Mutating an antibody Fv against a Trm112 family protein

The target is a Trm112 family protein from Gammaproteobacteria: MGLFDFLLSDDARKDAVAVEIDLEAGVLERCDVCRAVFDRGHDDRLPAADALAHELFDRNDPRVALFRGDRDELLRRLRSAREPIPYNCICEDAG

The starting Fv is: VH: QVHLVQSGSELKKPGASVKVSCKASGYTPNIMFYKWVRQAPGQGLEWMGWIPIDTGEPAYAQGFTGRFVFSLDTSVDTAFLEISSLKTEDTGIYYCATVRELERDRSSGYYTVEFVWGRGTLVTVSS VL: QSVLTQPPSASGTPGQSVNISCSGSSSNIGGNYMYWYQQLPGTAPKLLIYRDNIRQSGVPDRFSGSKSDTSASLAISGLRSEDEADYYCATFDRSLKLGLFGGGTKLTVL

Predicted structure:
Amino acid sequence: MGLFDFLLSDDARKDAVAVEIDLEAGVLERCDVCRAVFDRGHDDRLPAADALAHELFDRNDPRVALFRGDRDELLRRLRSAREPIPYNCICEDAG
Amino acid sequence: QVHLVQSGSELKKPGASVKVSCKASGYTPNIMFYKWVRQAPGQGLEWMGWIPIDTGEPAYAQGFTGRFVFSLDTSVDTAFLEISSLKTEDTGIYYCATVRELERDRSSGYYTVEFVWGRGTLVTVSS
Amino acid sequence: QSVLTQPPSASGTPGQSVNISCSGSSSNIGGNYMYWYQQLPGTAPKLLIYRDNIRQSGVPDRFSGSKSDTSASLAISGLRSEDEADYYCATFDRSLKLGLFGGGTKLTVL
């Protein structure tokens, strides 16, 4: 564990978990060129993200250990962690 | 209302260096990147490369990977282009440009955006 | 060396229409948004069209953009003398991971 891991807040680590779940469920996308995460408004995929979050808790997956069993907090972050994420990859506005 | 204010014209000799500044002024939140565009006398526009704000890691088009350096000073909302070992072929107008995210429409997935260009900085390299 | 190809010049008379073409490949026009810029002499480029066919604020509706496969077109109807300028297409190229400009088209209004 590096020196900079001590400087990351719990909020930042929890949001990173939420973004990872949203990417896996298809709520968020990652550009294969610039690697930026972006949000195309796939709200129809939120039930799949919620289901994946519940599954991770049910099997005690290490990715959700930071939440200490608080499922509602993770479900809230699946929505709120999207707020600073742009709607497009930055490549689309570079032309 | 964002404006890009570029530094003034430069007259240089071959072998010298120049540093062009591009200061974002006005309402600057949500700037995503700066791009640099060169226009040699009587020629078209060349996309030189860009520097995303979030990473600070520049990328350069072919032909601009050696003597050209993009950098940021986010404390003063300024992007820089530095050209070392200047050649007469470097003569031209250098534009900075950016895009700023304004308003998100989640039902469509599109932002409204503000595209902003600087007025250009003339760099003249002659012996 | 993937280059967006534009005709070097175009012309028309006031009131007529003109199309300016831009040809590329699947790695650029075929998969990415098109942009069109107008450059009046001695000035910075001005964005006309972004994201293929959306007019920038303040751009008259006589300017329109279209795209099909690996080609794009800027249409200018009702030509006016103030439309005399250089016009550039631009896009991102996902193979090169960089932006591109076309070579430019000088429009003359006779």

Numbering runs sequentially along each chain. Antibody residues carry VH or VL, and unlabelled residues are the target's. All structures and binding effects are computed, not measured, and may be mistaken.

The site is mainly the end of the target sequence, Arg82 to Gly95, with a neighbouring patch from Val33 to Asp39. VH Phe33, VH Trp50 and VL Phe92 gather around Ile90, Cys91 and Ala94. VL Arg51 pairs with Asp93, while CDR-H3 reaches along Arg82 to Asn88.

Round 1 makes VH R106S in CDR-H3, and computed binding goes up. The arginine bridges to Asp39 but also lies against the like-charged Arg82, whereas serine only grazes Glu83. Relief of that repulsion may outweigh the lost bridge, and VH Gly109 gains a backbone hydrogen bond with Tyr87. This becomes the parent.

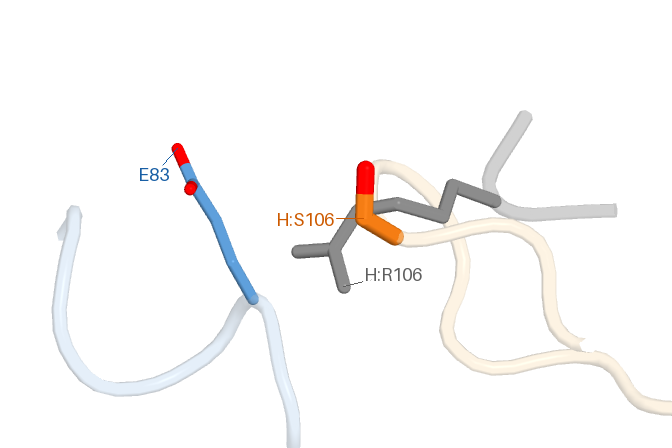
VH R106S beside Glu83, with the old side chain gray, the new one orange and target residues blue. In every panel, a dashed line is a polar contact in that particular model; only those that persist from model to model count as bonds in the text.

Round 2 combines VH S106N with VL N32K, R51N and R94L. Predicted affinity is far lower. The mutations remove the salt bridges from VL Arg51 to Asp93 and VL Arg94 to Glu92, a plausible cause, although the variant cannot be placed reliably.

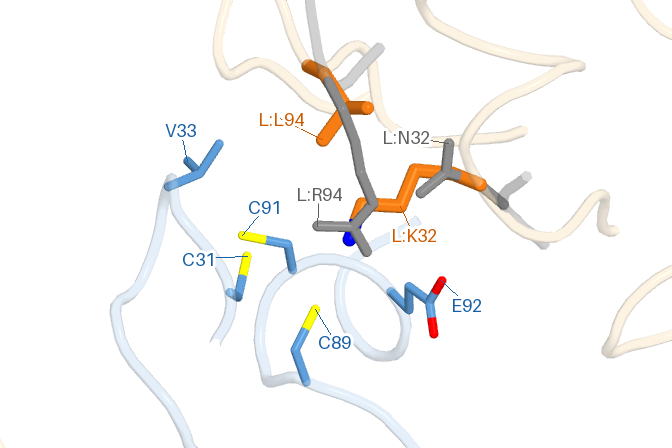
VL N32K and R94L with Val33, Cys91 and Glu92.

In round 3, VH F33L and P52R are expected to hurt badly. In the parent, VH Phe33 covers Asp93 and Ala94, and VH Pro52 rests on Ile90. The new geometry is uncertain, but losing a ring and putting a charge beside isoleucine could both spoil this snug patch.

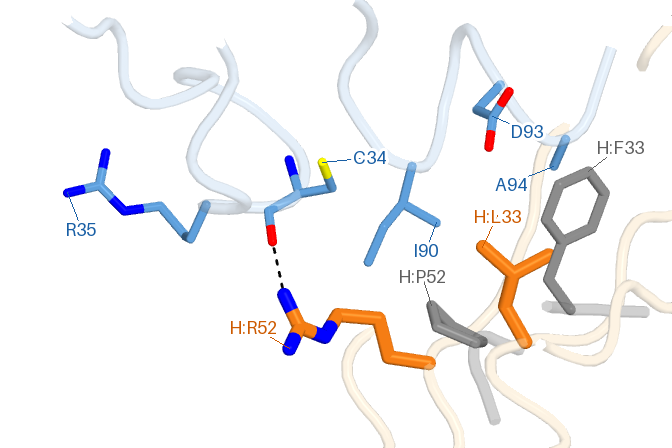
VH F33L and P52R with Ile90, Asp93 and Ala94.

Round 4 tries VL R51S alone, and computed binding drops sharply. No dependable pose emerges. Serine is short and neutral, so it cannot replace the salt bridge to Asp93, which suggests that this charge pair anchors the complex.

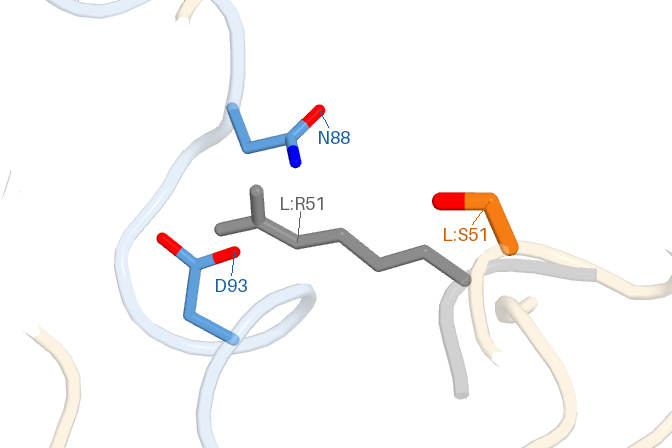
VL R51S with Asn88 and Asp93.

Round 5, with VL Y35H, R51A, F92Y and R94N, is far inferior by the score. The arginines serving Glu92 and Asp93 go again, along with a tyrosine that hydrogen-bonds to both, and the ring against Val33 gains a hydroxyl. The structure is unreliable, but losing VL Arg51 may be explanation enough.

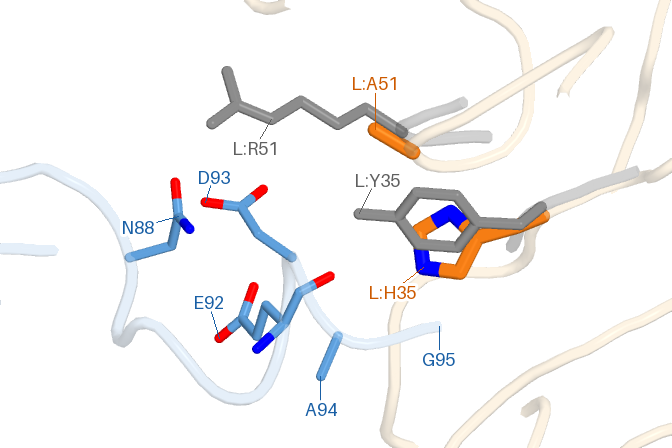
VL Y35H and R51A with Glu92, Asp93 and Gly95.

Round 6 brings VH F33R and V113Y together with VL Y33R and K97M, and predicted affinity is much lower. Arginines replace the rings lying against Asp93 and Ala94 on the VH side and Asn88 and Glu92 on the VL side. With no credible pose, I can only infer that added positive charge is a poor substitute for aromatic packing.

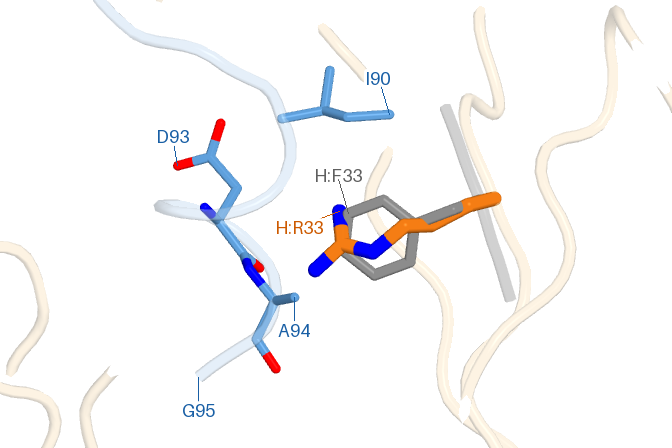
VH F33R with Ile90, Asp93 and Ala94.

Round 7 makes VH E103G and Y111S. Computed binding goes down. VH Tyr111 leans on Pro86 and hydrogen-bonds to Asn88 and Asp93, while serine offers just a bond to the Tyr87 backbone. VH position 103 has no steady contact either way, so the lost ring is the visible cost, though glycine might also loosen the loop.

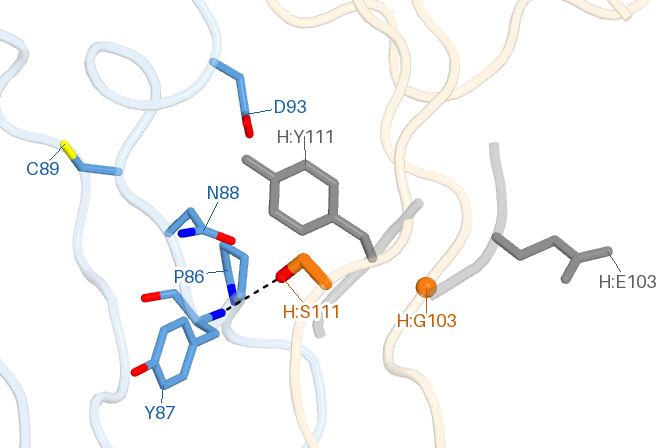
VH Y111S and E103G with Pro86, Tyr87, Asn88 and Asp93.

Round 8 pairs VH Y111S with VH E101L, and predicted affinity is higher. The serine behaves as before, but leucine settles against Pro84 and Pro86, where glutamate made no lasting contact. Nonpolar cover for these prolines probably compensates for the tyrosine. The pose shifts, bringing VH Asp54 to Ala36 and Val37 and breaking the bridge from VL Arg94 to Glu92. Both mutations carry forward.

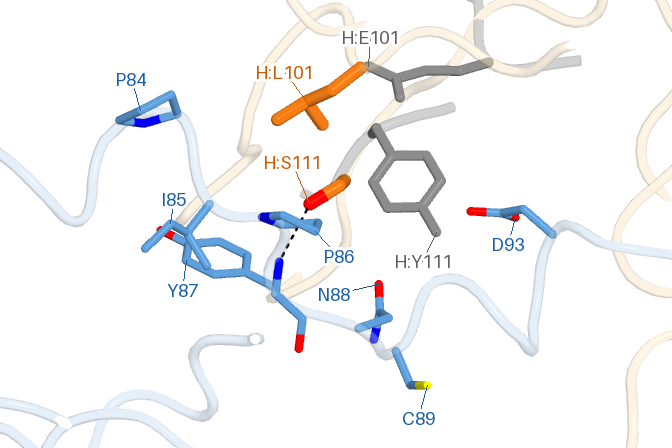
VH Y111S and E101L with Pro84, Pro86 and Tyr87.

VL Y33N and T91I, in round 9, are expected to hurt. The tyrosine lies against Glu92, which asparagine hardly reaches, and VL position 91 only skims Gly95 before and after. The missing ring seems the likelier cause, although VH Asp54 also loses its new contacts.

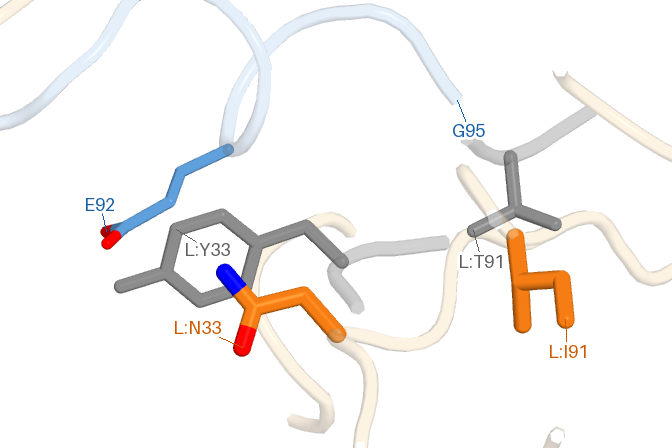
VL Y33N and T91I with Glu92 and Gly95.

Round 10 is the single mutation VH M32Q, and it is inferior by the score. Methionine spans Pro86 and Ile90, while glutamine keeps only Ile90, and CDR-H2 lets go of Arg35 to Val37. A polar amide presumably suits this nonpolar surface less well.

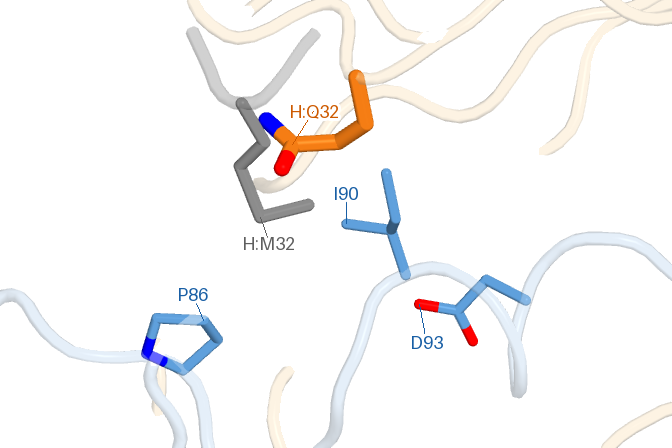
VH M32Q with Pro86 and Ile90.

Round 11 introduces VH S106R and T112V with VL Y35N and L98V. Computed binding rises, giving a new parent. VL Asn35 trades the tyrosine's contacts with Glu92 and Asp93 for a hydrogen bond to the Gly95 backbone, and VH Phe115 now meets Asp93. The restored VH Arg106 brushes Tyr87 without crowding Arg82, which may explain why it is now tolerated. The other two make no steady contact, and no single mutation can take the credit.

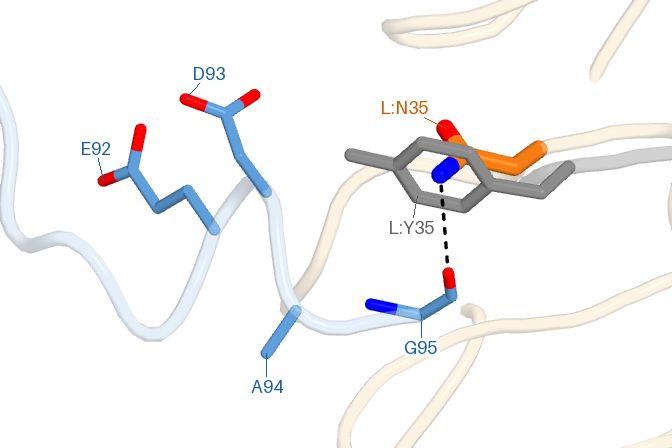
VL Y35N with Glu92, Asp93 and Gly95.

With VL M34V and R51K in round 12, predicted affinity is lower. Lysine keeps the Asp93 bridge and adds a hydrogen bond to Asn88, and VL position 34 stays off the target, so the local contacts do not explain the result. Farther away, CDR-H2 again loses its hold on Arg35 to Val37.

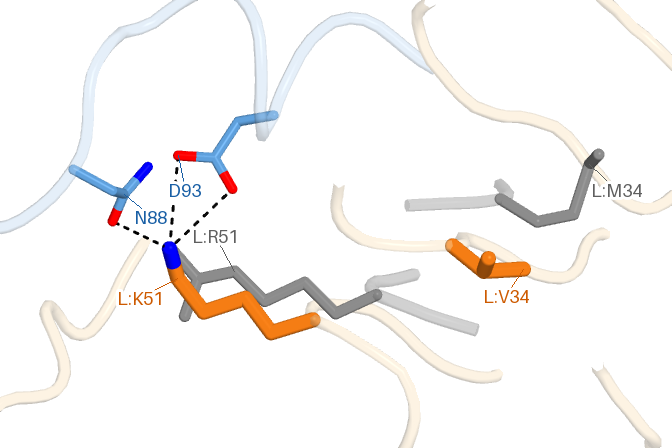
VL R51K and M34V with Asn88 and Asp93.

Round 13 makes VH F33K and R104Q plus VL N35Q and R94Y, and computed binding falls steeply. In the parent, VH Arg104 bridges to Asp39 and hydrogen-bonds to the backbone of Arg82 and Ile85. Losing it or the VH Phe33 ring could be costly, but the new complex is too uncertain to read.

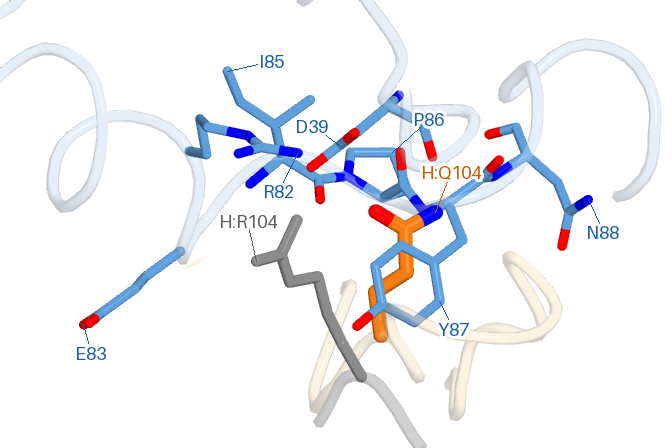
VH R104Q with Asp39, Arg82 and Ile85.

Round 14 carries VH W50F, D54G, R104N and G109L, a set expected to hurt. VH Asn104 keeps none of the arginine's network. VH Phe50 holds Cys91 and Ala94 but gives up Cys34 and Ile90, and VH Gly54 releases Ala36 and Val37. The pose shifts, and a regained bridge from VL Arg94 to Glu92 apparently cannot offset the smaller side chains.

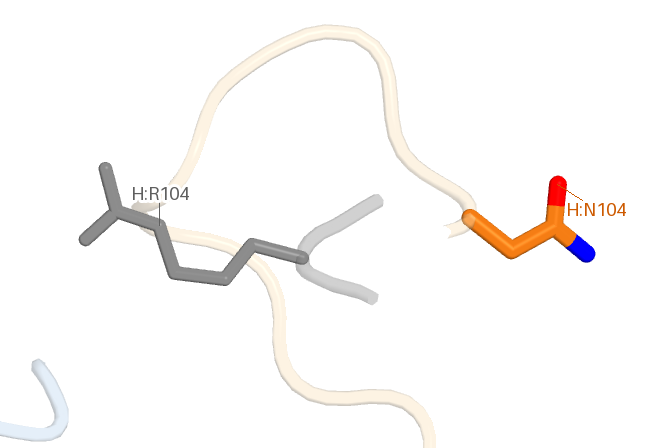
VH R104N, with no target residue near enough to draw.

Round 15 combines VH M32V and E103G with VL R51K and Q56P. The variant is superior by the score and becomes the parent. VH Val32 keeps a nonpolar contact with Ile90, and VL Lys51 engages Asp93 and Asn88. The glycine and proline have no steady contacts, but Glu83 gains a salt bridge from VH Arg106 and a backbone hydrogen bond from VH Arg104, which may contribute. VH E103G and VL R51K both appeared in losing pairs, so their value may depend on context.

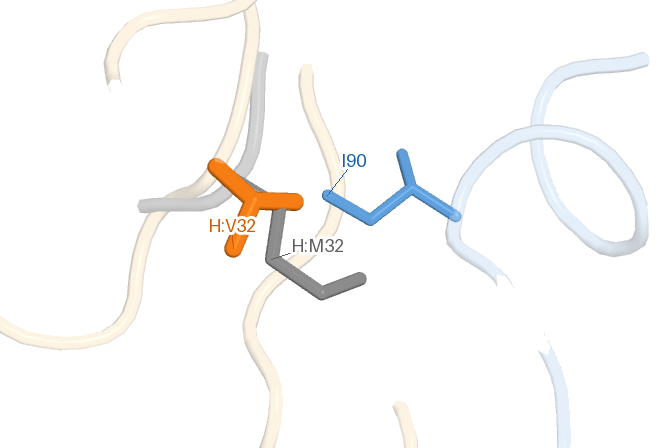
VH M32V beside Ile90.

Round 16 tries VH D105G and S111R with VL Y33F and N35Y. Predicted affinity is far lower. VH Arg111 gives up the Tyr87 backbone bond but bridges to Asp93 and bonds to the backbone of Asn88 and Cys89, while VL Tyr35 recovers its earlier contacts. VH Phe115 leaves Asp93, perhaps through crowding, but the contacts do not account for so large a loss.

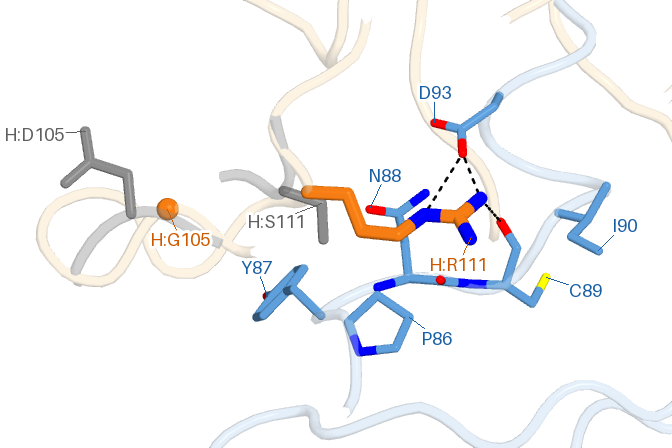
VH S111R and D105G with Tyr87, Asn88, Cys89 and Asp93.

In round 17, VH V32M, W50Y, D105E and R106K send computed binding far down. The tryptophan spans Cys34, Ile90, Cys91 and Ala94, whereas tyrosine meets only Val33. VH Lys106 drops the Glu83 bridge and VH Arg104 loses Asp39, so both the core and the CDR-H3 flank appear to suffer, despite a new bridge from VH Asp54 to Arg35.

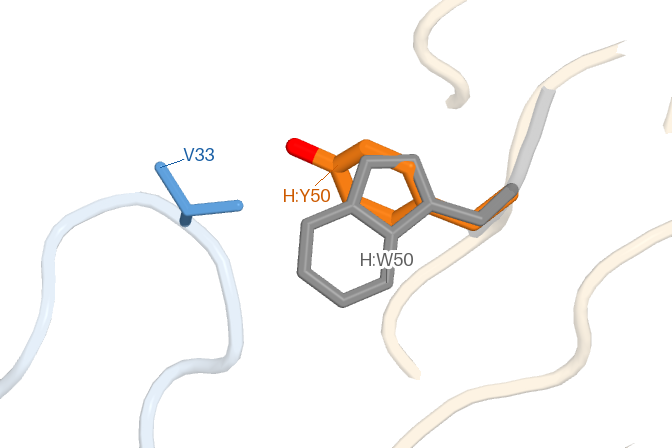
VH W50Y beside Val33.

The best design overall comes from round 15: VH: QVHLVQSGSELKKPGASVKVSCKASGYTPNIVFYKWVRQAPGQGLEWMGWIPIDTGEPAYAQGFTGRFVFSLDTSVDTAFLEISSLKTEDTGIYYCATVRLLGRDRSSGYSVVEFVWGRGTLVTVSS VL: QSVLTQPPSASGTPGQSVNISCSGSSSNIGGNYMNWYQQLPGTAPKLLIYKDNIRPSGVPDRFSGSKSDTSASLAISGLRSEDEADYYCATFDRSLKVGLFGGGTKLTVL

It carries VH M32V, E101L, E103G, Y111S and T112V, and VL Y35N, R51K, Q56P and L98V. Its predicted binding is far better than the start's, and its interface is modelled with moderate confidence.

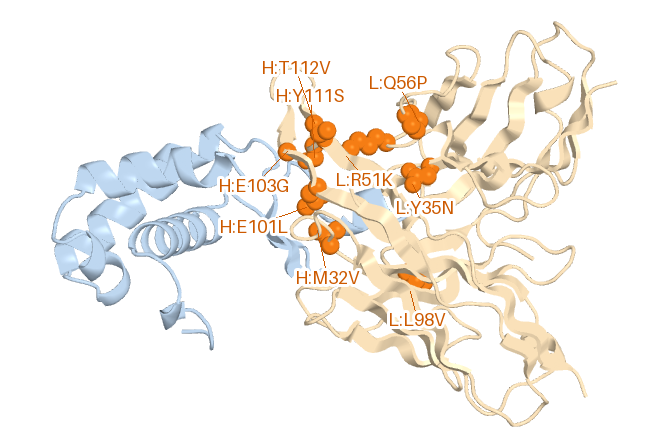
The final complex, with the target pale blue, the Fv pale orange and side chains that differ from the start as orange spheres.

The predictions favor an aromatic core of VH Phe33, VH Trp50 and VL Phe92 around Ile90, Cys91 and Ala94, with a nonpolar side chain at VH 32. They favor positive partners for the target's acids: arginine or lysine at VL 51 for Asp93, and arginine at VH 104 for Asp39 and the nearby backbone. Around these, the preferred design has tyrosine at VL 33 against Glu92, asparagine at VL 35 beside Gly95, and serine at VH 111 on the Tyr87 backbone, accompanied by leucine at VH 101.

The clearest things to avoid, each tested alone, are a short neutral residue at VL 51 and a polar amide at VH 32. Grouped mutations also argue against replacing the core rings, shortening VH Arg104, or assuming that another arginine near Asp93 will raise predicted affinity.